# Substitutions in an antibody Fv against rice ORR12

Our target is the two-component response regulator ORR12 from Oryza sativa subsp. japonica: MSSPHVLVVDDTLVDRHVVSMALMRHNVRVTAVESVMQALMFLDSEHDVNMIVSDYCMPDMTGYDLLMEVKKSPKLAHLPVVIASSDNIPERIRKCLDGGAKDYILKPVKIVDLPRILNYI

Our starting Fv, numbered sequentially along each chain, with H: and L: distinguishing its heavy and light residues from the target's, is: VH: QVQLVQSGAEVKKPGASVKVSCKASGYTFSINLINWVRQAPRQGLEWMGMIDPNSGETRYAQKFKDRVTMTRDTSTSTVYMELSSLRSEDTAVYYCARLESGPSPTLKEYWGQGTLVTVSS VL: DIVMTQTPLSLSVTPGQPASISCRSSESYYEDSGFPFFYWYLHKPGQPPQLLIYLADKRESGVPDRFSGSGSGTDFTLKISRVEAEDVGVYYCMQDFQGLLTFGGGTKVEIK

Predicted structure:
Amino acid sequence: MSSPHVLVVDDTLVDRHVVSMALMRHNVRVTAVESVMQALMFLDSEHDVNMIVSDYCMPDMTGYDLLMEVKKSPKLAHLPVVIASSDNIPERIRKCLDGGAKDYILKPVKIVDLPRILNYI
Amino acid sequence: QVQLVQSGAEVKKPGASVKVSCKASGYTFSINLINWVRQAPRQGLEWMGMIDPNSGETRYAQKFKDRVTMTRDTSTSTVYMELSSLRSEDTAVYYCARLESGPSPTLKEYWGQGTLVTVSS
Amino acid sequence: DIVMTQTPLSLSVTPGQPASISCRSSESYYEDSGFPFFYWYLHKPGQPPQLLIYLADKRESGVPDRFSGSGSGTDFTLKISRVEAEDVGVYYCMQDFQGLLTFGGGTKVEIK
């Protein structure tokens, strides 16, 4: 059992579905949650996650907030975090990358994007 | 166990509307999209649209967008599909379905039993 | 609008022999396109449709291993290595493209 496991975090059902199905099409195991809080609760338990793909704009907390919580945790800091957002805002992109995100991908996720995302696992 | 139970058969006159219900049971927190698919006699399967039961957001097939309305009642875990301005060509079996599939137990497809709608003078 | 074209429209198969069904999307997909997702269903009279293959090549749980899916781009194939009596029905491909679902026209499979 060596399939990689990705945690997908997105509050929009269709967007969460598309990212999850694209990953599963490429033999990635997926756990999908609707919020930063659900993601943190999942990550606080025993898990085998290899990467996080997170939306930016979500209720209450952003994907940047999730990135910061992951990177400040000694248990989780090694996990690659990719931000997937519909917003092409250079300052936001820079902020996420400077904060330790591996990449910032514009939604909708494109065929060309997936090999790039998978390389971070 | 997960079930999608639909309302009973209906007979309508041309020009009327029909509202079919689909009650979900057996879980509350897994995959949320509900799709509507119909099949007229001697015809193929036809996707009508979908609803996100959490947000109430909908997407409709172009063919039906002017006549179909999908709603939900979260207190009863029930989704509704209403088709207006009925024609004889709308005679069909109407299915509700969760069309999300994957290796996870929460990514399994379930279909309602179907609802026959007959449109005749 | 996307059209999914299935061939053949019908098949008569000797029991135990293989069968193959093709599906083609009218839409072209490039590196800058969103992801299309492809599925195969079996529909028997009096029952809801049954998912056989999801994401082009993955069998749904409980589906016998004589069913396999393949393909990429716009062209997809369902193969049944040995057709059995219980496999009779109408087979549909389906595409999910950015949340818009399109079924193919169907292929009727009968036992000879």
């Amino acid at each position: 059992m060596s399939s990689p496991h990705v945690l997908v975090v997105d509050d929009t059902l269709v967007d969460r579905h598309v990212v999850s199905m694209a990953l599963m099409r490429h033999n990635v195991r997926v756990t999908a949650v609707e919020s930063v809080m659900q993601a943190l609760m999942f990550l606080d338990s025993e898990h085998d996650v290899n990467m996080i793909v997170s939306d930016y704009c979500m209720p209450d907390m952003t994907g940047y907030d999730l990135l910061m919580e992951v990177k400040k945790s000694p248990k989780l800091a090694h996990l690659p975090v990719v931000i997937a957002s519909s917003d092409n805002i250079p300052e936001r992109i820079r902020k996420c990358l400077d904060g330790g995100a591996k990449d910032y991908i514009l939604k909708p996720v494109k065929i060309v994007d997936l090999p790039r995302i998978l390389n971070y696992i | 166990q997960v079930q999608l139970v639909q309302s009973g058969a209906e007979v309508k006159k041309p020009g009327a509307s029909v509202k079919v219900s689909c009650k979900a049971s057996g879980y509350t927190f897994s995959i949320n999209l509900i799709n509507w698919v119909r099949q007229a006699p001697r015809q193929g399967l036809e996707w009508m649209g979908m609803i996100d039961p959490n947000s109430g957001e909908t997407r409709y097939a172009q063919k039906f967008k002017d006549r179909v309305t999908m709603t939900r009642d979260t207190s009863t875990s029930t989704v509704y599909m209403e088709l207006s301005s009925l024609r004889s060509e709308d005679t069909a079996v109407y299915y509700c379905a969760r069309l999300e599939s994957g290796p996870s137990p929460t990514l399994k497809e379930y279909w309602g039993q179907g609802t026959l709608v007959t449109v005749s003078s | 609008d996307i059209v999914m074209t299935q061939t053949p429209l019908s098949l008569s198969v000797t029991p135990g022999q293989p069968a193959s069904i093709s599906c083609r999307s009218s839409e072209s997909y490039y590196e800058d396109s969103g992801f299309p997702f492809f599925y195969w269903y079996l529909h028997k009279p009096g029952q809801p449709p049954q998912l056989l293959i999801y994401l082009a090549d993955k069998r749904e749980s409980g589906v016998p291993d004589r069913f396999s899916g393949s393909g990429s781009g716009t062209d997809f194939t369902l193969k049944i290595s040995r057709v059995e009596a219980e496999d009779v029905g109408v087979y549909y491909c389906m595409q999910d493209f950015q949340g818009l679902l399109t079924f193919g026209g169907g292929t009727k499979v009968e036992i000879k």

The structures and binding effects I describe, however plausible, are computed rather than measured.

## H:Glu57 to Gln, H:Gly102 to Leu, L:Tyr30 to Glu

At the start, H:Glu57 has no steady contact, H:Gly102 grazes Met24, and L:Tyr30 grazes Ile111. On a quick pass, this candidate is predicted to be binding-neutral. H:Leu102 lies against Met21 and Met24, but L:Asp96 loses its hydrogen bond to His17, so gains may offset losses.

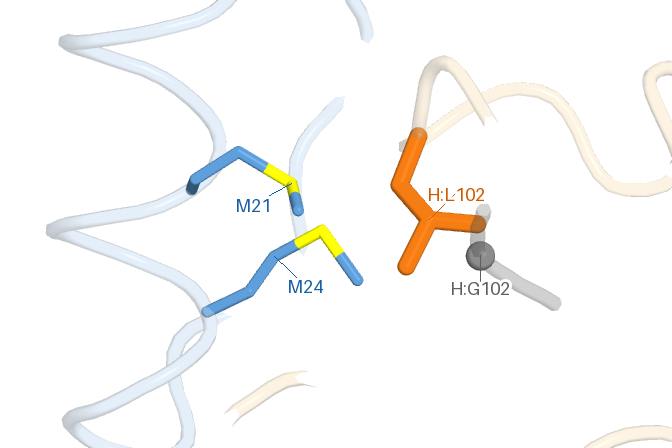
H:Gly102 to Leu near Met21 and Met24, with the old binder overlaid on the new pose (old side chain gray, new orange, target blue). Only one of the repeated predictions is pictured each time, with dashes for its possible hydrogen bonds; a bond that most other predictions lack is treated as absent in the text.

## L:Pro36 to Ala, L:Leu101 to Tyr

L:Pro36 brushes Ile111, while L:Leu101 has no lasting partner. Note that this pair weakens predicted affinity. The tyrosine only skims His17, the binder shifts, and L:Leu55 leaves Met24 and Arg25, which may explain the cost.

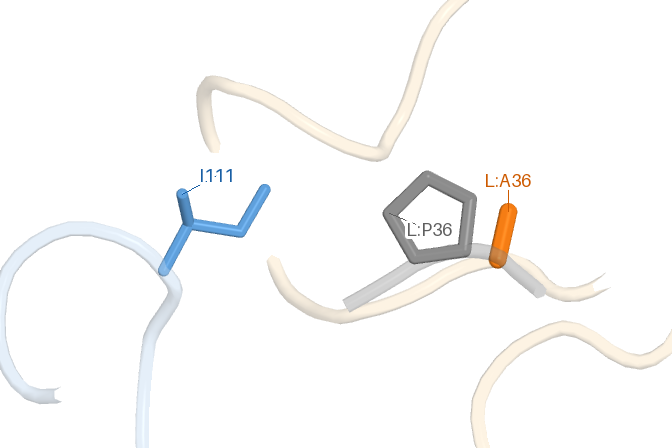
L:Pro36 to Ala beside Ile111.

## L:Asp32 to Lys, L:Ser33 to Gly

L:Asp32 just reaches Lys110, and L:Ser33 shares a backbone hydrogen bond with Ile111. The model returns impaired binding. That bond survives and L:Lys32 adds a backbone bond to Lys110, but the Fv moves, giving up nonpolar contacts with Leu13, Ala22 and Met24 that perhaps matter more.

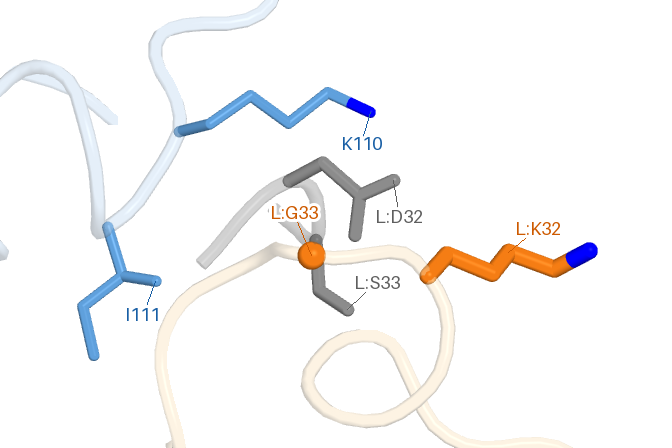
L:Asp32 to Lys and L:Ser33 to Gly, with Lys110 and Ile111.

## L:Asp32 to Leu, L:Ser33 to Gly

Take the same positions beside Lys110 and Ile111, now with leucine. This seems to hurt modelled binding. In a shifted pose, the leucine finds no partner, and the likely costs are the lost Ile111 bond and L:Asp57's broken salt bridge to Arg25.

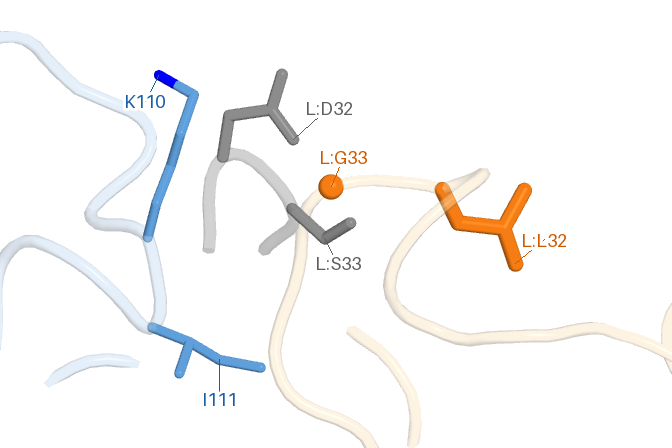
L:Asp32 to Leu and L:Ser33 to Gly, with Lys110 and Ile111.

## H:Asp52 to Ile, L:Phe37 to Met

H:Asp52 rests on Leu13, and L:Phe37 covers the helical residues Val18, Met21 and Ala22. Here predicted affinity falls sharply. The binder cannot be placed reliably. Flexible methionine may be a poor stand-in for a flat ring, but either substitution could be responsible.

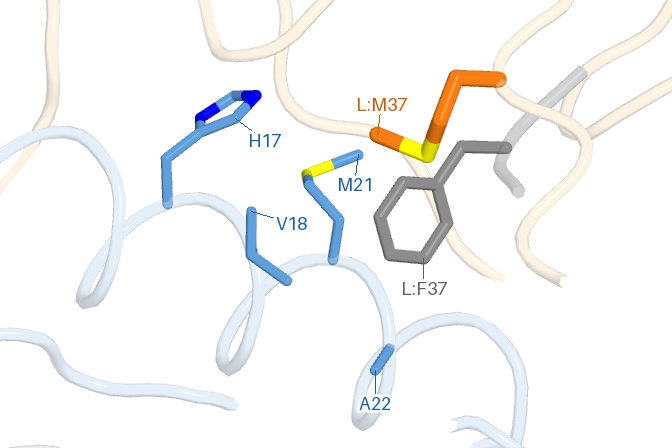
L:Phe37 to Met among His17, Val18, Met21 and Ala22.

## H:Leu33 to Ile, H:Ser101 to Arg

H:Leu33 sits against Leu13, while H:Ser101 lightly touches Met21 and Met24. The model's output is severely impaired binding. No dependable pose emerges, so contacts cannot tell us whether the altered branching or the large charged residue is to blame.

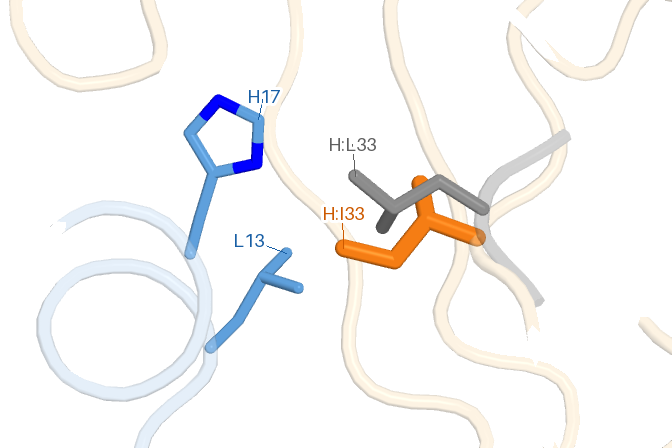
H:Leu33 to Ile, overlaid near Leu13 and His17.

## L:Tyr39 to Phe, L:Gln98 to Leu

L:Tyr39 grazes Met21, and L:Gln98 grazes Pro108. A quick look at the prediction suggests this hurts binding. The phenylalanine meets Arg25 and the leucine meets Val14, but the binder repositions. L:Phe37 comes off Met21 and Ala22, and H:Leu33 off Leu13, probably a poor trade.

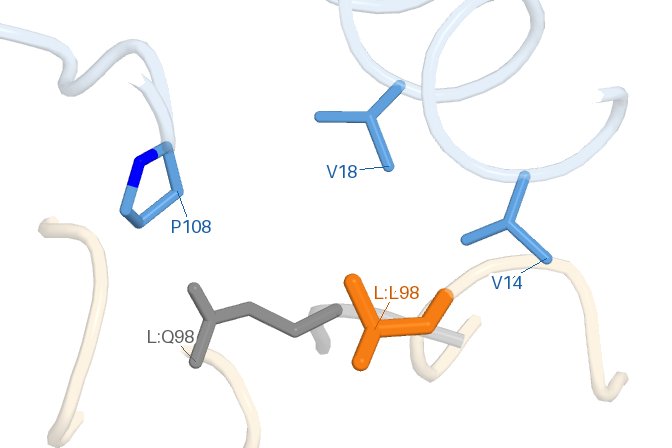
L:Gln98 to Leu with Val14, Val18 and Pro108.

## L:Pro36 to Ala, L:Gly99 to Ala

L:Pro36, remember, brushes Ile111, and L:Gly99 has no steady contact. This pair greatly improves predicted affinity and becomes the best design so far. L:Ala36 makes a backbone hydrogen bond to Arg25, and L:Ala99 settles against His17. L:Phe35 also gains Val18, although L:Ser33's Ile111 bond and L:Asp57's salt bridge go.

Replacing proline frees a backbone amide, and replacing glycine adds a methyl group and restricts motion; either could help seat the loops. L:Ala36 also appeared in a losing candidate, so we cannot credit it alone.

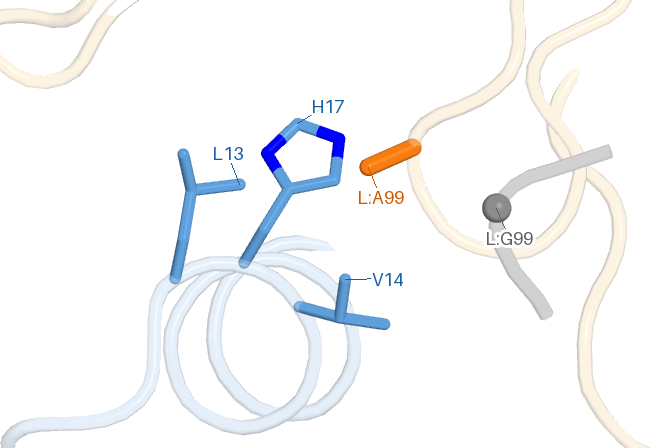
L:Gly99 to Ala with Leu13, Val14 and His17.

## H:Asp52 to Arg, H:Asn54 to Lys

H:Asp52 now forms a salt bridge with Arg16, close to the like-charged Glu34, to which H:Asn54 hydrogen-bonds. The model reports heavily impaired binding, with no trustworthy pose. Two positive charges might suit Glu34, but they forfeit the salt bridge and plausibly repel Arg16.

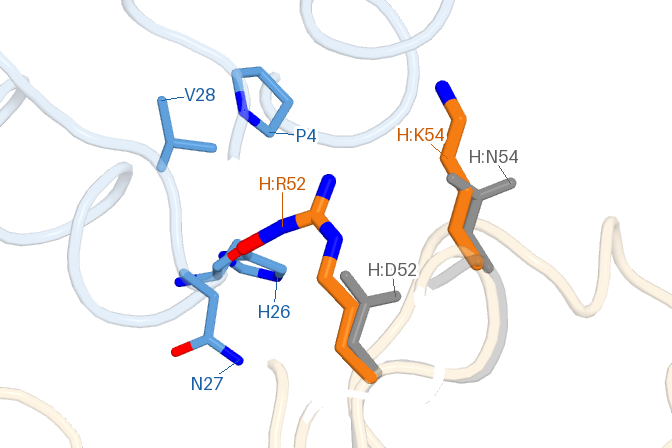
H:Asp52 to Arg and H:Asn54 to Lys, overlaid near Pro4, His26, Asn27 and Val28.

## H:Glu57 to Gln, H:Pro105 to Gly

H:Glu57 leans on Leu13 and hydrogen-bonds to its backbone; H:Pro105 has no regular partner. These substitutions seem to help computed binding, so we carry both forward. H:Gln57 keeps those contacts and adds a bond to Asp11's backbone, while H:Gly105 skims Arg29. An amide both donates and accepts hydrogen bonds, which may suit exposed backbone, though the glycine could contribute too.

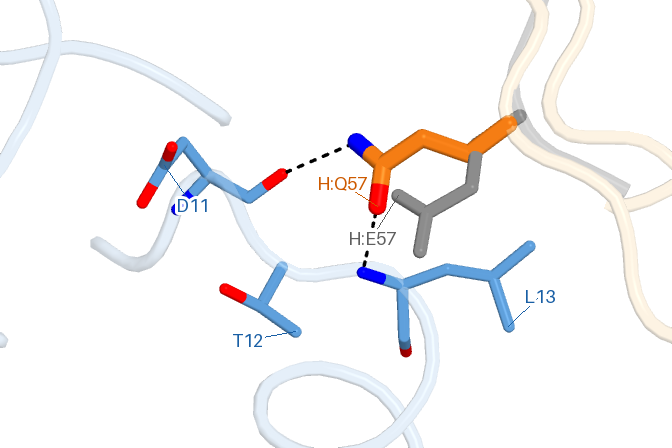
H:Glu57 to Gln beside Asp11, Thr12 and Leu13.

## H:Leu99 to Gln, L:Ser33 to Gly, L:Ala56 to Asp

None of these three currently holds a steady contact. We note slightly improved predicted affinity, making this the best design so far. L:Asp56 forms a salt bridge with Arg25, L:Gly33 restores the backbone bond to Ile111, and H:Gln99 grazes Met21. The charge pairing may help, but nothing isolates it, and the same glycine featured in two weaker candidates.

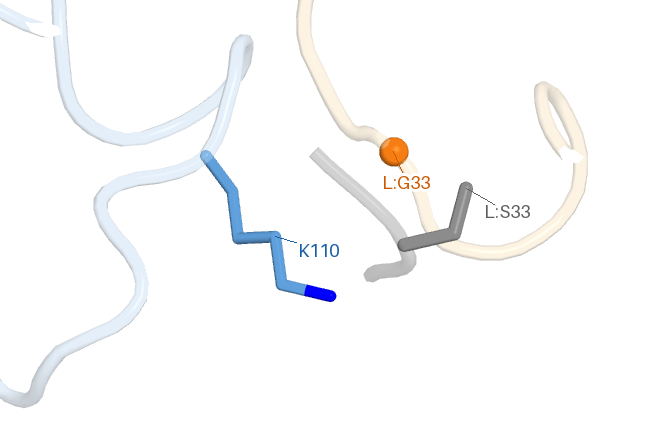
L:Ser33 to Gly, overlaid near Lys110.

## H:Ser30 to Gly, H:Thr106 to Ser, L:Gly34 to Leu

H:Ser30 hydrogen-bonds to Val30's backbone, H:Thr106 has no stable contact, and L:Gly34 brushes Lys110 and Ile111. The model gives essentially unaltered binding, so we keep none. L:Leu34 lies against Pro108 and Lys110, perhaps just compensating for the lost Val30 bond.

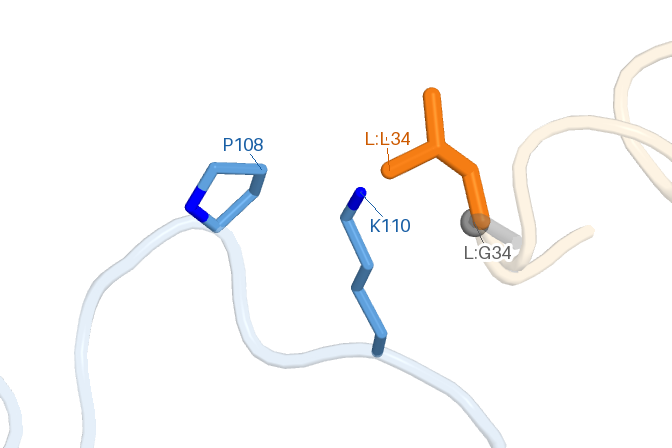
L:Gly34 to Leu with Pro108 and Lys110.

## H:Ser104 to Trp, H:Leu107 to Tyr

H:Ser104 skims Ser3 and Arg29, while H:Leu107 presses on Met24. This pair looks binding-neutral in the prediction and is set aside. The tryptophan only grazes Arg29 and the tyrosine Met21, so the rings apparently find little to hold.

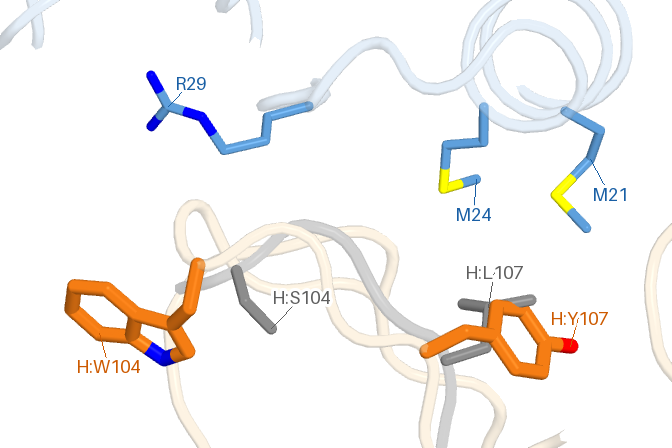
H:Ser104 to Trp and H:Leu107 to Tyr, with Met21, Met24 and Arg29.

## H:Arg59 to Tyr, L:Gly34 to Ile, L:Phe37 to Tyr

H:Arg59 rests on Val14, L:Gly34 brushes Lys110 and Ile111, and L:Phe37 covers Met21, Ala22 and Arg25. Expected affinity stays about as it is, and we adopt nothing. Each replacement keeps its predecessor's partners, suggesting that either aromatic ring serves at L:37.

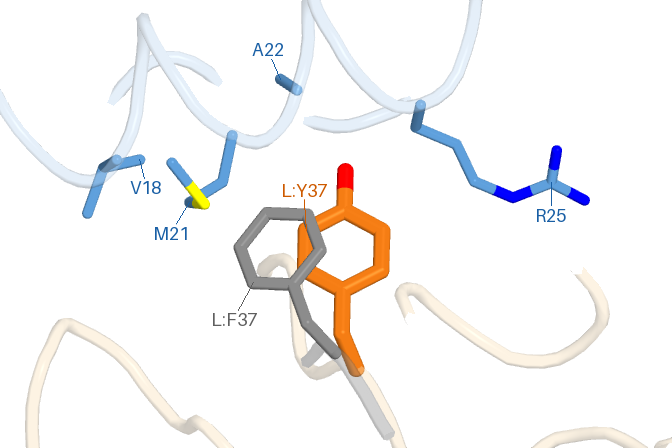
L:Phe37 to Tyr among Val18, Met21, Ala22 and Arg25.

## L:Gly33 to Ile, L:Leu55 to Glu

L:Gly33 bonds to Ile111's backbone, and L:Leu55 spans Met21, Met24 and Arg25. The calculation shows impaired binding. The pose moves, L:Ile33 trades its bond for contact with Pro108 and Lys110, and L:Glu55 hardly reaches Met24. A carboxylate probably suits those methionines poorly, even with arginine nearby.

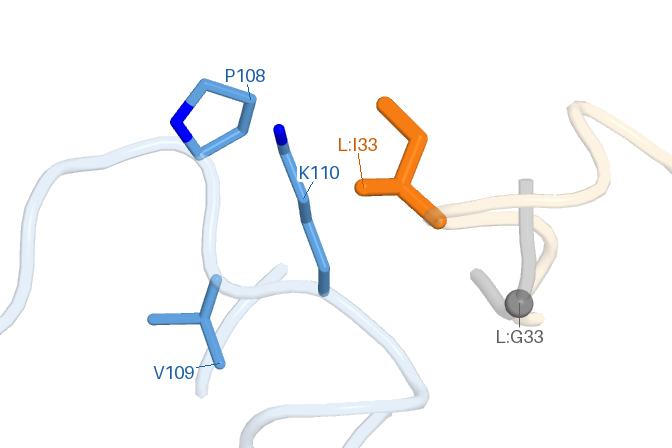
L:Gly33 to Ile, overlaid near Pro108, Val109 and Lys110.

## H:Asp52 to Trp, L:Lys58 to Val

H:Asp52 pairs with Arg16, while L:Lys58 hydrogen-bonds to Asn27 and Arg25's backbone. This candidate seems to hurt predicted binding. Tryptophan spreads over Leu13, Arg16 and Ala32, but valine finds no partner, and H:Leu33 leaves Leu13 and His17. The added bulk apparently cannot repay these losses.

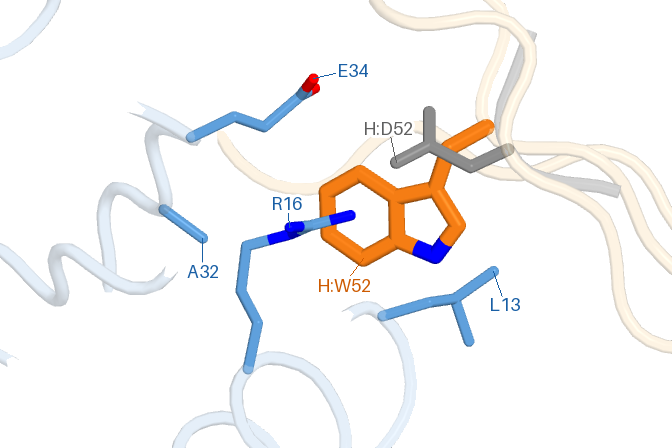
H:Asp52 to Trp with Leu13, Arg16, Ala32 and Glu34.

## H:Ser30 to Gly, H:Ser104 to Asp, L:Phe35 to Leu

H:Ser30 bonds to Val30, H:Ser104 skims Ser3 and Arg29, and L:Phe35 nestles among Val18, Ala22, Val109, Lys110, Ile111 and Leu114. Computed affinity is about unchanged, so the best design so far stands. Glycine and aspartate make only glancing contacts, while leucine keeps the ring's partners, suggesting this pocket accepts nonaromatic bulk.

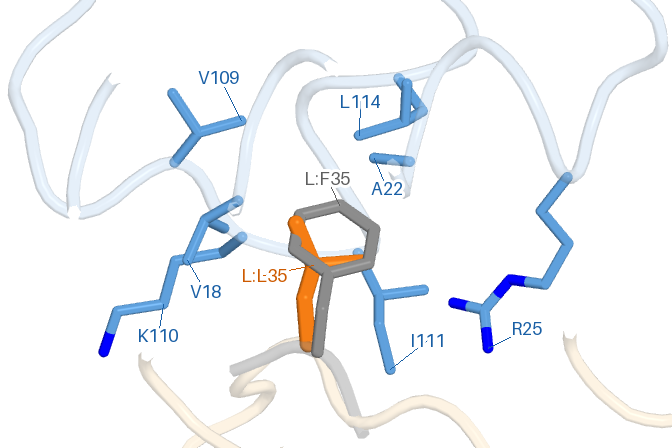
L:Phe35 to Leu among Val18, Ala22, Val109, Ile111 and Leu114.

## H:Pro103 to Asp, L:Ala36 to Trp

H:Pro103 grazes Arg29, and L:Ala36 bonds to Arg25 through its backbone. The model finds binding roughly unaltered, and neither substitution is kept. H:Asp103 brushes Met24, and L:Trp36 preserves the bond, so side-chain size seems to matter little there.

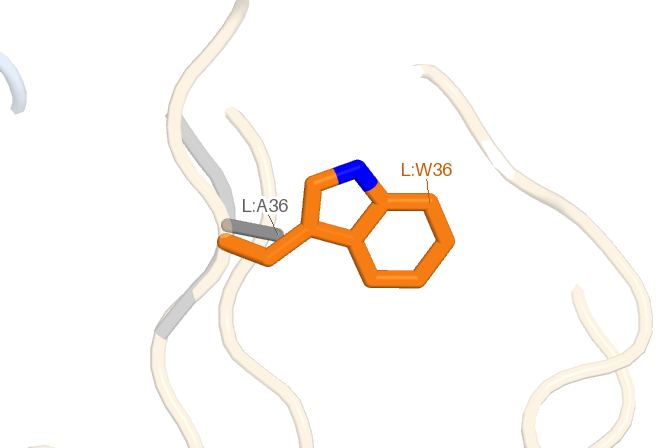
L:Ala36 to Trp, with no target residue near enough to draw.

## H:Phe29 to Tyr, L:Ala36 to Pro, L:Gln98 to Leu

H:Phe29 has no steady contact, L:Ala36 holds that Arg25 bond, and L:Gln98 brushes Val14 and Val18. These substitutions appear to hurt modelled binding. H:Tyr29 meets His5 and hydrogen-bonds to Asp48, and L:Leu98 rests on Val14. But the light-chain loop loses backbone bonds to Arg25, Lys110 and Ile111, possibly because proline reshapes it.

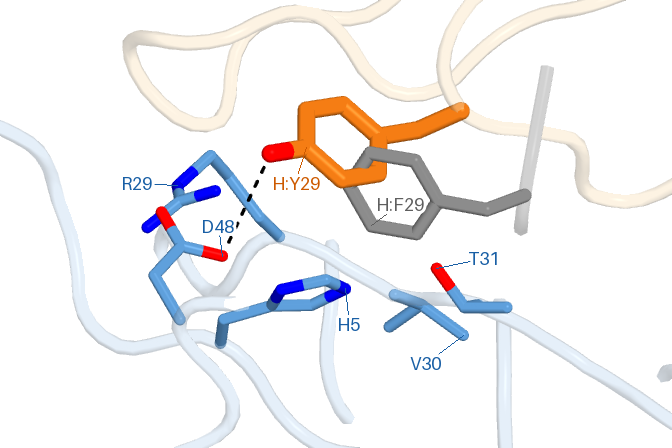
H:Phe29 to Tyr, overlaid near His5, Arg29, Val30, Thr31 and Asp48.

## The substitutions carried forward

Our overall best combines L:Pro36 to Ala, L:Gly99 to Ala, H:Glu57 to Gln, H:Pro105 to Gly, H:Leu99 to Gln, L:Ser33 to Gly and L:Ala56 to Asp. Its interface is confidently modelled, and it is predicted to bind far better than the start.

Here is its sequence: VH: QVQLVQSGAEVKKPGASVKVSCKASGYTFSINLINWVRQAPRQGLEWMGMIDPNSGQTRYAQKFKDRVTMTRDTSTSTVYMELSSLRSEDTAVYYCARQESGPSGTLKEYWGQGTLVTVSS VL: DIVMTQTPLSLSVTPGQPASISCRSSESYYEDGGFAFFYWYLHKPGQPPQLLIYLDDKRESGVPDRFSGSGSGTDFTLKISRVEAEDVGVYYCMQDFQALLTFGGGTKVEIK

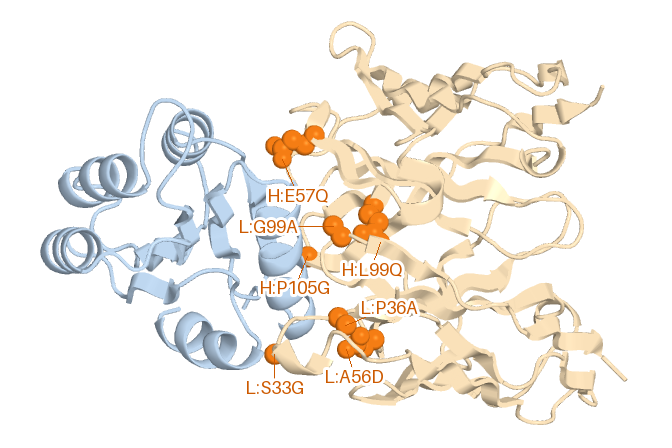
The final complex, with the target pale blue, the binder pale orange and substituted side chains as orange spheres.

So what does ORR12 want? The predictions favor nonpolar cover for its helical surface: phenylalanine or leucine at L:35 between Val18 and Ile111, an aromatic at L:37 over Met21 and Ala22, L:Leu55 on the methionines, H:Leu33 on Leu13 and His17, and L:Ala99 against His17.

Around that, they favor aspartates at H:52 and L:56 facing Arg16 and Arg25, glutamine at H:57 for the backbone of Asp11 and Leu13, lysine at L:58 for Asn27, and backbone bonds from L:Gly33 and L:36.

Because substitutions always came in groups, the cautions are inferences. The predictions argue against proline at L:36, a negative charge at L:55, replacing H:Asp52, and buying new peripheral contacts at the expense of the central nonpolar packing.